# Designing a minibinder for a PAAR domain

A short exposed strand, flanked by loops that mix oily and polar side chains, poses a chemical problem. A binder must displace water from this surface and compensate the polar groups it covers. Here the surface belongs to a PAAR domain-containing protein from Enterobacterales, and the binder is an 81-residue miniprotein. All structures and binding outcomes below are predicted by computation, not measured.

Target sequence: MSQSFIVLGDTTTHGGTICEGEPLLSIDGAAAVLTGHRFDCPKCGVEAMLIGTSPVSVLGRSRVLEGDEATCGAIALHYGSAVSESFYK

Starting binder: SRNARAIRSLKRQLRRHLRDPNAEPRLAATLDDGRTITVGSERPFSAANIRAAIRLLDRQRDPSDDQMPTVAARLVDILAA

Predicted starting complex, target first:
């Protein structure tokens, strides 16, 4: 099973909803999330930035994959994916 | 899963943009797994960028559903250039 690309509407292990993305690329109407896109982290009380590890880039910014981290330590989760019991990484 | 139909559709849409420069600069394709991928640009597609995108698509050898996100990312880069 391949890692899912993160899109608008996806969540994190800290909660929150990723609301910033690249409108020039979307999957099922949801914009792709790239390195540098932000979300308001409810657990940490800060605006955090997603850090993508995908070798696939869009306009010079790496795509964010399920399992990638945000600057606050949250882990990106793809909506509809099975959530592992390892929330506390 | 194979996406030759999606590639043919994307090429057809690109050729239509050569004929209709006022069309919204957006392409869409349905993958074999049912997902829809949309790629676009802030500006109308230039003829040079359309031709470069068609050349990219001509080199695709029946890409899988796992390969299509990479193809789409490359199309955005080409069409936005």
């Amino acid at each position: 099973m391949s890692q899912s690309f993160i899109v608008l509407g996806d969540t994190t292990t800290h909660g929150g909803t990723i609301c910033e993305g690249e409108p020039l690329l979307s999957i099922d109407g949801a914009a792709a999330v790239l390195t540098g896109h932000r979300f308001d982290c409810p657990k940490c009380g800060v605006e955090a930035m997603l850090i993508g590890t995908s070798p696939v880039s869009v306009l010079g910014r790496s795509r964010v994959l399920e399992g990638d981290e945000a600057t606050c330590g949250a882990i990106a989760l793809h909506y509809g994916s099975a959530v592992s019991e390892s929330f506390y990484k | 899963s194979r996406n030759a139909r999606a590639i043919r559709s994307l090429k057809r849409q690109l050729r239509r943009h050569l004929r209709d420069p006022n069309a919204e600069p957006r392409l869409a394709a349905t993958l074999d797994d049912g997902r829809t991928i949309t790629v676009g640009s802030e500006r109308p597609f230039s003829a040079a960028n359309i031709r470069a995108a068609i050349r990219l698509l001509d080199r695709q050898r029946d890409p899988s559903d796992d390969q299509m996100p990479t193809v789409a990312a490359r199309l955005v880069d080409i069409l936005a250039a």

The binder's strand 2 runs along target residues Leu24 to Asp28, while its helix 3 meets Ser2, Phe5, Leu24, Leu25 and the loop from Val56 to Leu59. Each trial makes a swap in the current lead, the best design so far, and is compared with it.

## Strand 2 and helix 3

Problem 1. How does Thr36Ser, in strand 2, compare with the starting binder?

Solution. It probably matches it. Binder residue 36 keeps its backbone hydrogen bonding to target Asp28, and serine adds a further bond to that residue, with no evident benefit. Threonine stays.

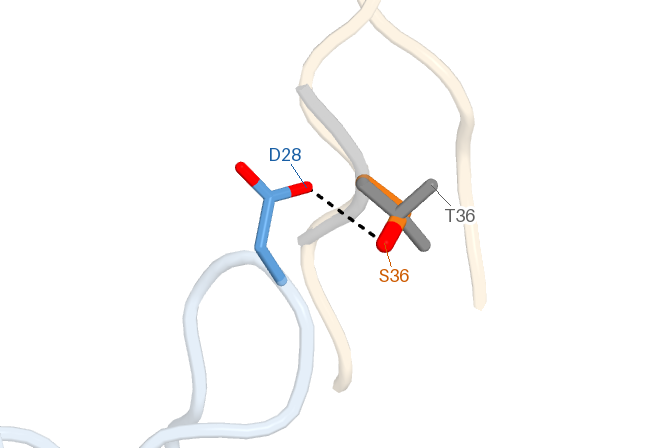
Thr36Ser beside target Asp28, with the old side chain in gray, the new one in orange and target residues in blue. These views use one predicted model apiece and draw its polar contacts as dashes; the description keeps to bonds found in a majority of the models.

Problem 2. Is Asp66Leu, in helix 3, expected to keep, gain or lose binding?

Solution. It is likely to keep it. Aspartate hydrogen-bonds to target Ser2, whereas leucine only grazes it, so the bond seems dispensable in this design. The lead is unchanged.

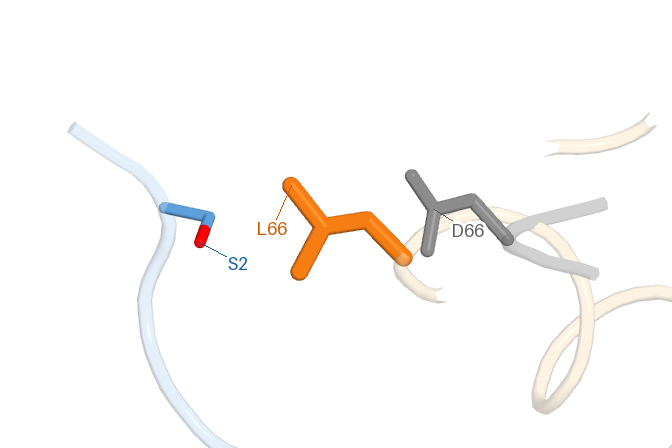
Asp66Leu beside target Ser2.

Problem 3. Would the binder bind better or worse after Asp77Asn, in helix 3?

Solution. Better, by prediction. Aspartate hydrogen-bonds to the backbone of target Leu59, and asparagine engages the backbone of Ser57 as well. Its amide can donate hydrogen bonds as well as accept them and carries no charge to bury, which plausibly suits this loop. Asn77 joins the current lead.

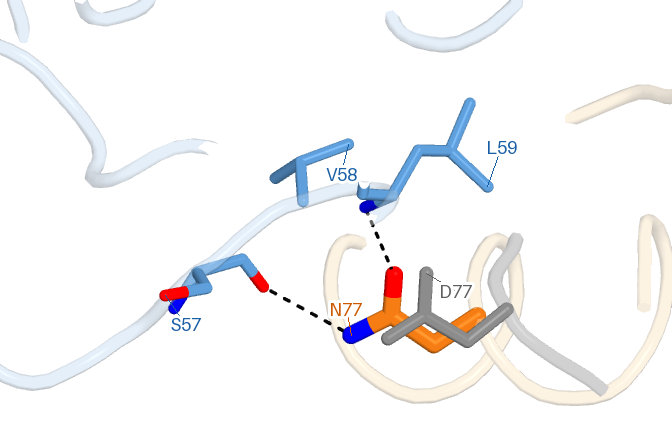
Asp77Asn with target Ser57, Val58 and Leu59.

Problem 4. With Asn77 in place, should Thr36Ser bind worse than the current lead?

Solution. No, predicted binding is about the same. Serine again preserves the backbone pairing and adds a bond to target Asp28. That bond may merely replace one to water, and the swap is left out.

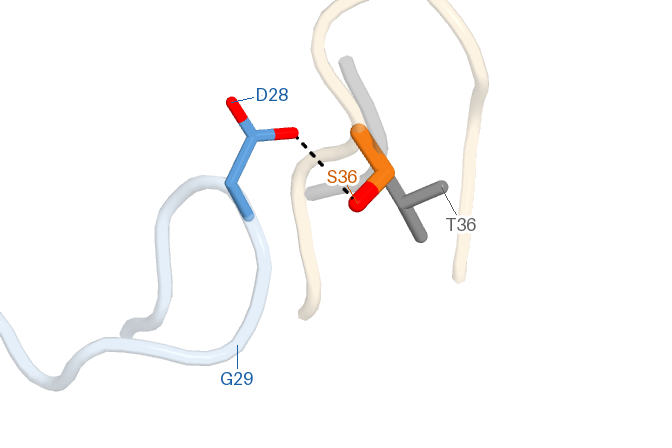
Thr36Ser with target Asp28 and Gly29.

## The loop after strand 2, and helix 3

Problem 5. Does Ser41Trp, in the binder's loop, help or hurt?

Solution. It hurts predicted binding. Both residues only brush target Leu24, so the large ring finds no new packing. The contacts do not explain the loss, and Ser41 stays.

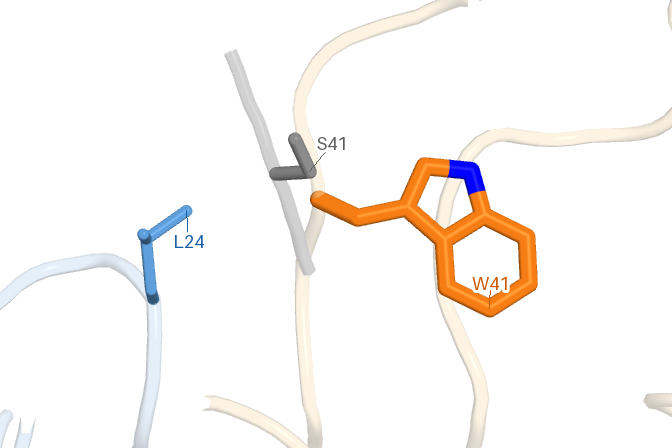
Ser41Trp beside target Leu24.

Problem 6. Does Asn77Thr make the binder stick better?

Solution. No, it makes predicted binding far worse. Threonine still hydrogen-bonds to the backbone of target Ser57 and Leu59, but binder Arg35 loses its packing against target Ile27. Perhaps the shorter, branched side chain can make these bonds only by shifting the binder. Asn77 is retained.

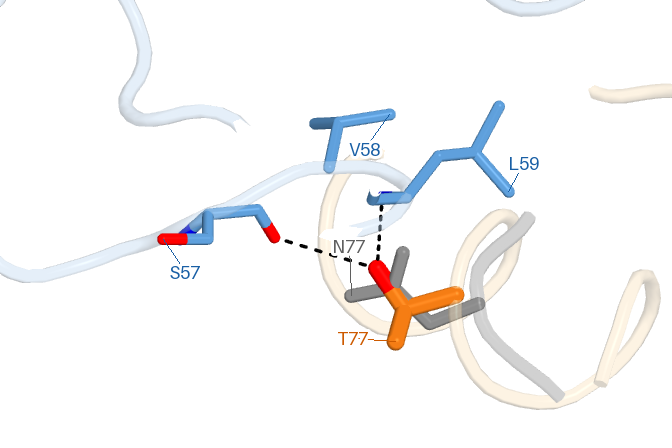
Asn77Thr with target Ser57, Val58 and Leu59.

Problem 7. How does Pro69Leu, in helix 3, compare with the current lead?

Solution. It probably outperforms it. Pro69 lay against target Phe5 in the starting design, but in the current lead it only skims target Arg63. Leucine restores the Phe5 contact, and binder Asp66 regains its hydrogen bond to target Ser2. A longer hydrocarbon side chain against the aromatic ring may seat the helix better. Leu69 is carried forward with Asn77.

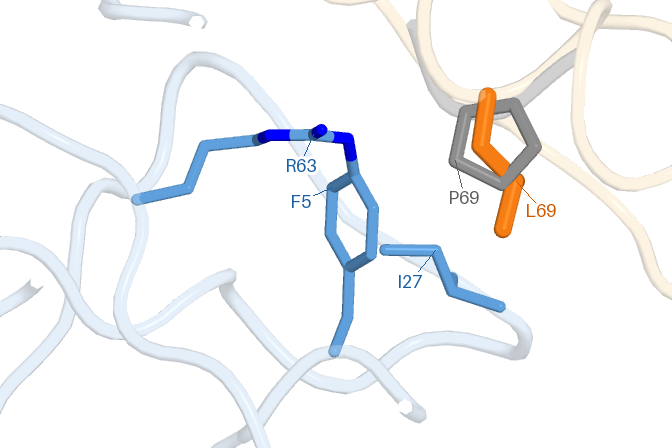
Pro69Leu with target Phe5, Ile27 and Arg63.

## Along strand 2

Problem 8. Is Gly34Pro expected to keep, gain or lose binding?

Solution. It is likely to lose binding. Either residue makes only marginal contact with target Asp28, so the contacts offer no explanation. Proline's rigid ring may resist a backbone shape that glycine allows. Gly34 stays.

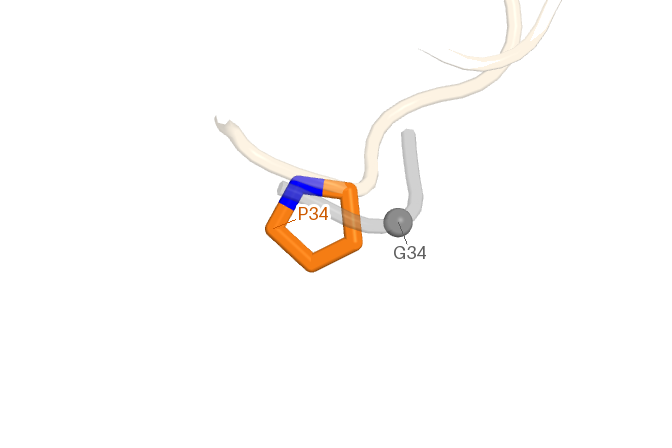
Gly34Pro, with no target residue close enough to be drawn.

Problem 9. Would binding be better or worse after Thr36Val?

Solution. Neither, it is predicted to be similar. Valine has threonine's shape without the hydroxyl, and the backbone bonding to target Asp28 persists. Together with the serine trials, this suggests that the main chain does the work here. The lead keeps threonine.

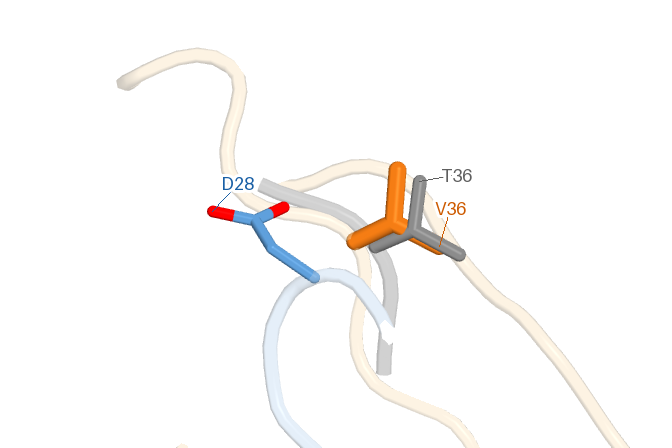
Thr36Val beside target Asp28.

Problem 10. Should Gly40Ser bind worse than the current lead?

Solution. No, it is expected to bind about as well. Serine keeps the backbone hydrogen bond to target Leu24, and binder Glu42 settles against that leucine without improving the outcome. A small side chain apparently fits, but the swap is not adopted.

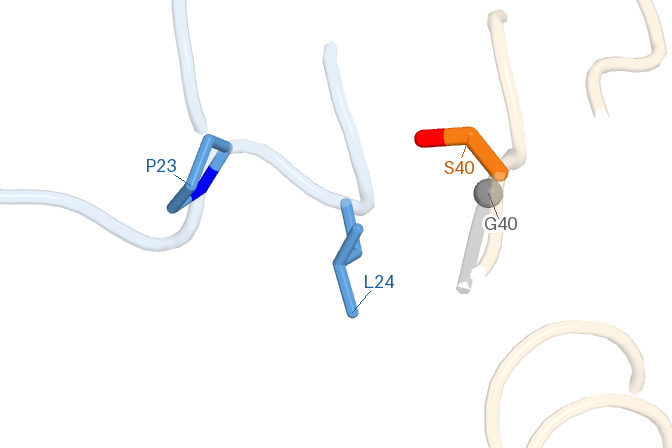
Gly40Ser with target Pro23 and Leu24.

## Helix 3 and the contacts around target Leu24

Problem 11. Does Thr70Gln, in helix 3, help or hurt?

Solution. It is predicted to hurt. Threonine rests against target Val56, whereas glutamine gives up that contact and only brushes target Arg63. A compact side chain with a methyl group probably suits the valine better than a long polar one. Thr70 stays.

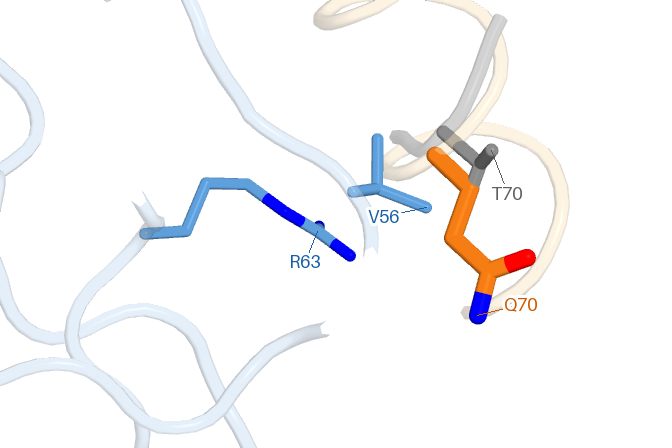
Thr70Gln with target Val56 and Arg63.

Problem 12. Does Asp66Ala make the binder stick better?

Solution. No, modelled binding is worse. The hydrogen bond to target Ser2 disappears and alanine makes no lasting contact, although binder Leu69 gains a backbone hydrogen bond to target Arg63. Leucine at position 66 was tolerated in the starting design, so either its extra bulk compensates or the Ser2 bond matters more in the current lead. Asp66 stays.

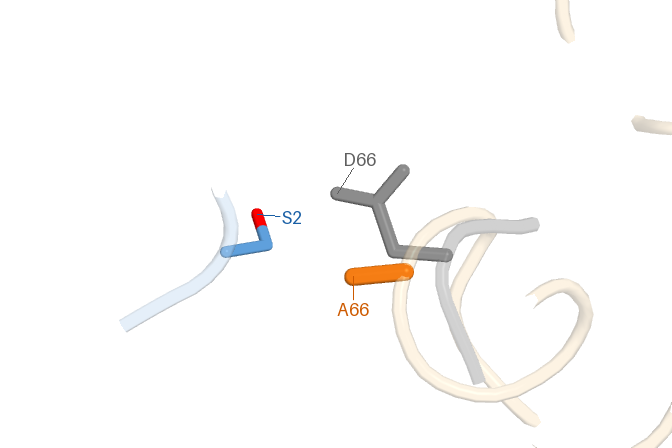
Asp66Ala beside target Ser2.

Problem 13. How does Gly40Pro compare with the current lead?

Solution. It probably underperforms it by a wide margin. Proline lies against target Leu24, but the backbone hydrogen bond to that residue is gone. Unlike glycine and serine, proline has no backbone NH to donate, which likely breaks the strand pairing here. Gly40 is retained.

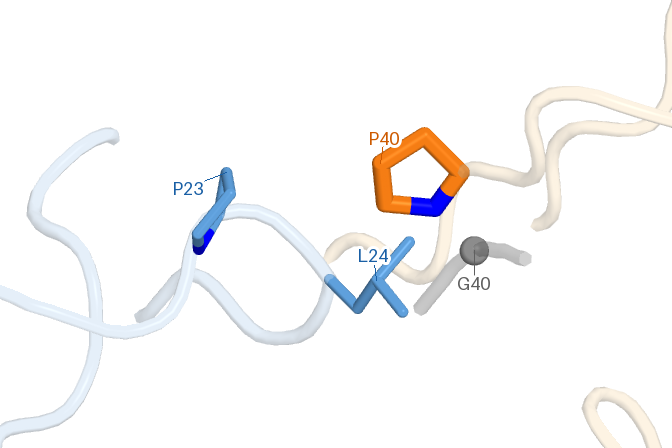
Gly40Pro with target Pro23 and Leu24.

Problem 14. Is Asp66Phe expected to keep, gain or lose binding?

Solution. It is likely to lose binding. The ring leans on target Gln3 in place of aspartate's hydrogen bond to Ser2. Bulk alone seems a poor substitute at this polar spot in the current lead, and the swap is dropped.

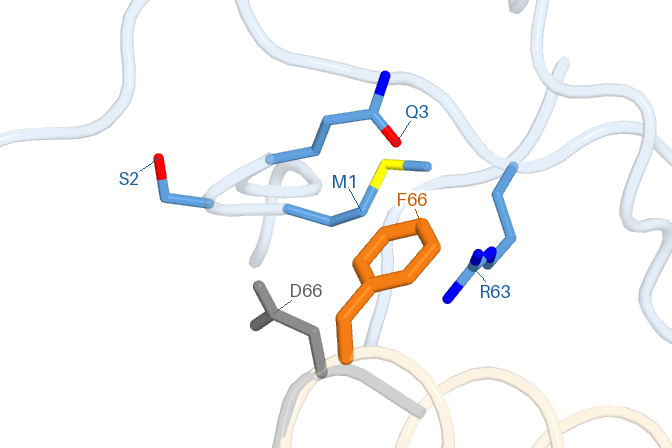
Asp66Phe with target Met1, Ser2, Gln3 and Arg63.

Problem 15. Would binding be better or worse after Glu42Gln, in the binder's loop?

Solution. Neither, the prediction is much the same. Both side chains just graze target Leu24, so the charge appears to matter little. The lead is unchanged.

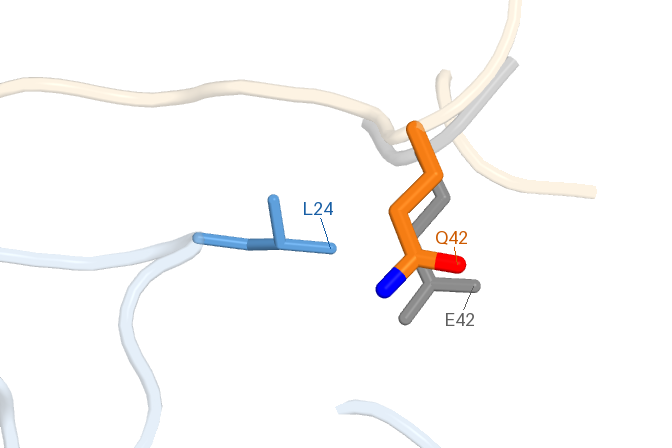
Glu42Gln beside target Leu24.

Problem 16. Should Asn77Ala bind worse than the current lead?

Solution. Yes, it is predicted to be far worse. Asparagine bonds to the backbone of target Ser57 and Leu59 and nestles against Val58, while alanine only brushes Ser57. Binder Thr70 also loses target Val56, and binder Val76 loses target Leu59. A new contact between binder Leu69 and target Ile27 does not compensate. Asn77 appears to hold the helix against this loop, and it stays.

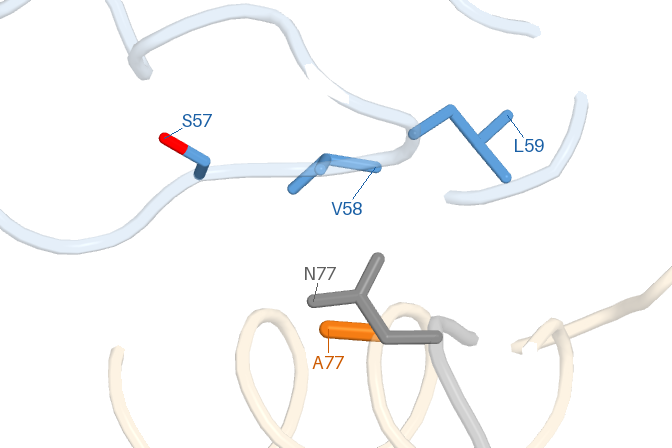
Asn77Ala with target Ser57, Val58 and Leu59.

## The whole interface

The best design carries Pro69Leu/Asp77Asn. It is predicted to bind far better than the starting binder, and its interface is modelled with confidence.

Final binder: SRNARAIRSLKRQLRRHLRDPNAEPRLAATLDDGRTITVGSERPFSAANIRAAIRLLDRQRDPSDDQMLTVAARLVNILAA

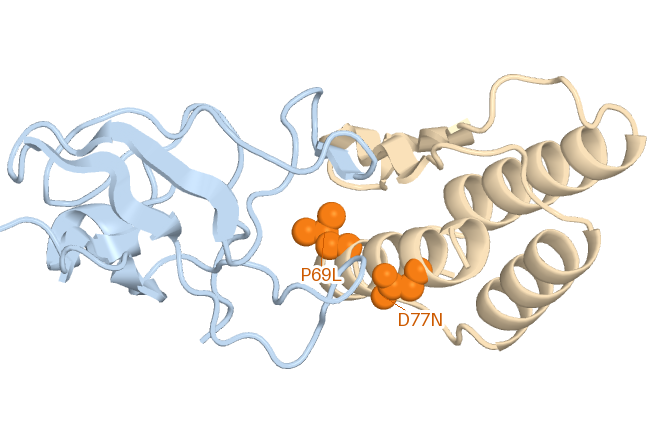
The final complex, with the target in pale blue, the binder in pale orange and the Pro69Leu/Asp77Asn side chains as orange spheres.

The predictions favor a binder that pairs a strand with the target and lays a helix alongside. Binder residues 36, 38 and 40 bond through their backbones to target Asp28, Ser26 and Leu24, while binder Arg35 covers target Ile27 and Asp28. Threonine, serine or valine serves at position 36, and glycine or serine at 40.

On the helix, the predictions favor asparagine at 77 for the backbone of target Ser57 and Leu59, leucine at 69 for Phe5, compact threonine at 70 for Val56, and aspartate at 66 for Ser2. Binder Val76, never varied, lies against the hydrophobic patch of target Leu24, Leu25, Val58 and Leu59.

They disfavor proline at binder position 34, tryptophan at 41, alanine or phenylalanine at 66, and glutamine at 70. The largest predicted losses come from proline at 40 and from replacing Asn77 with threonine or alanine.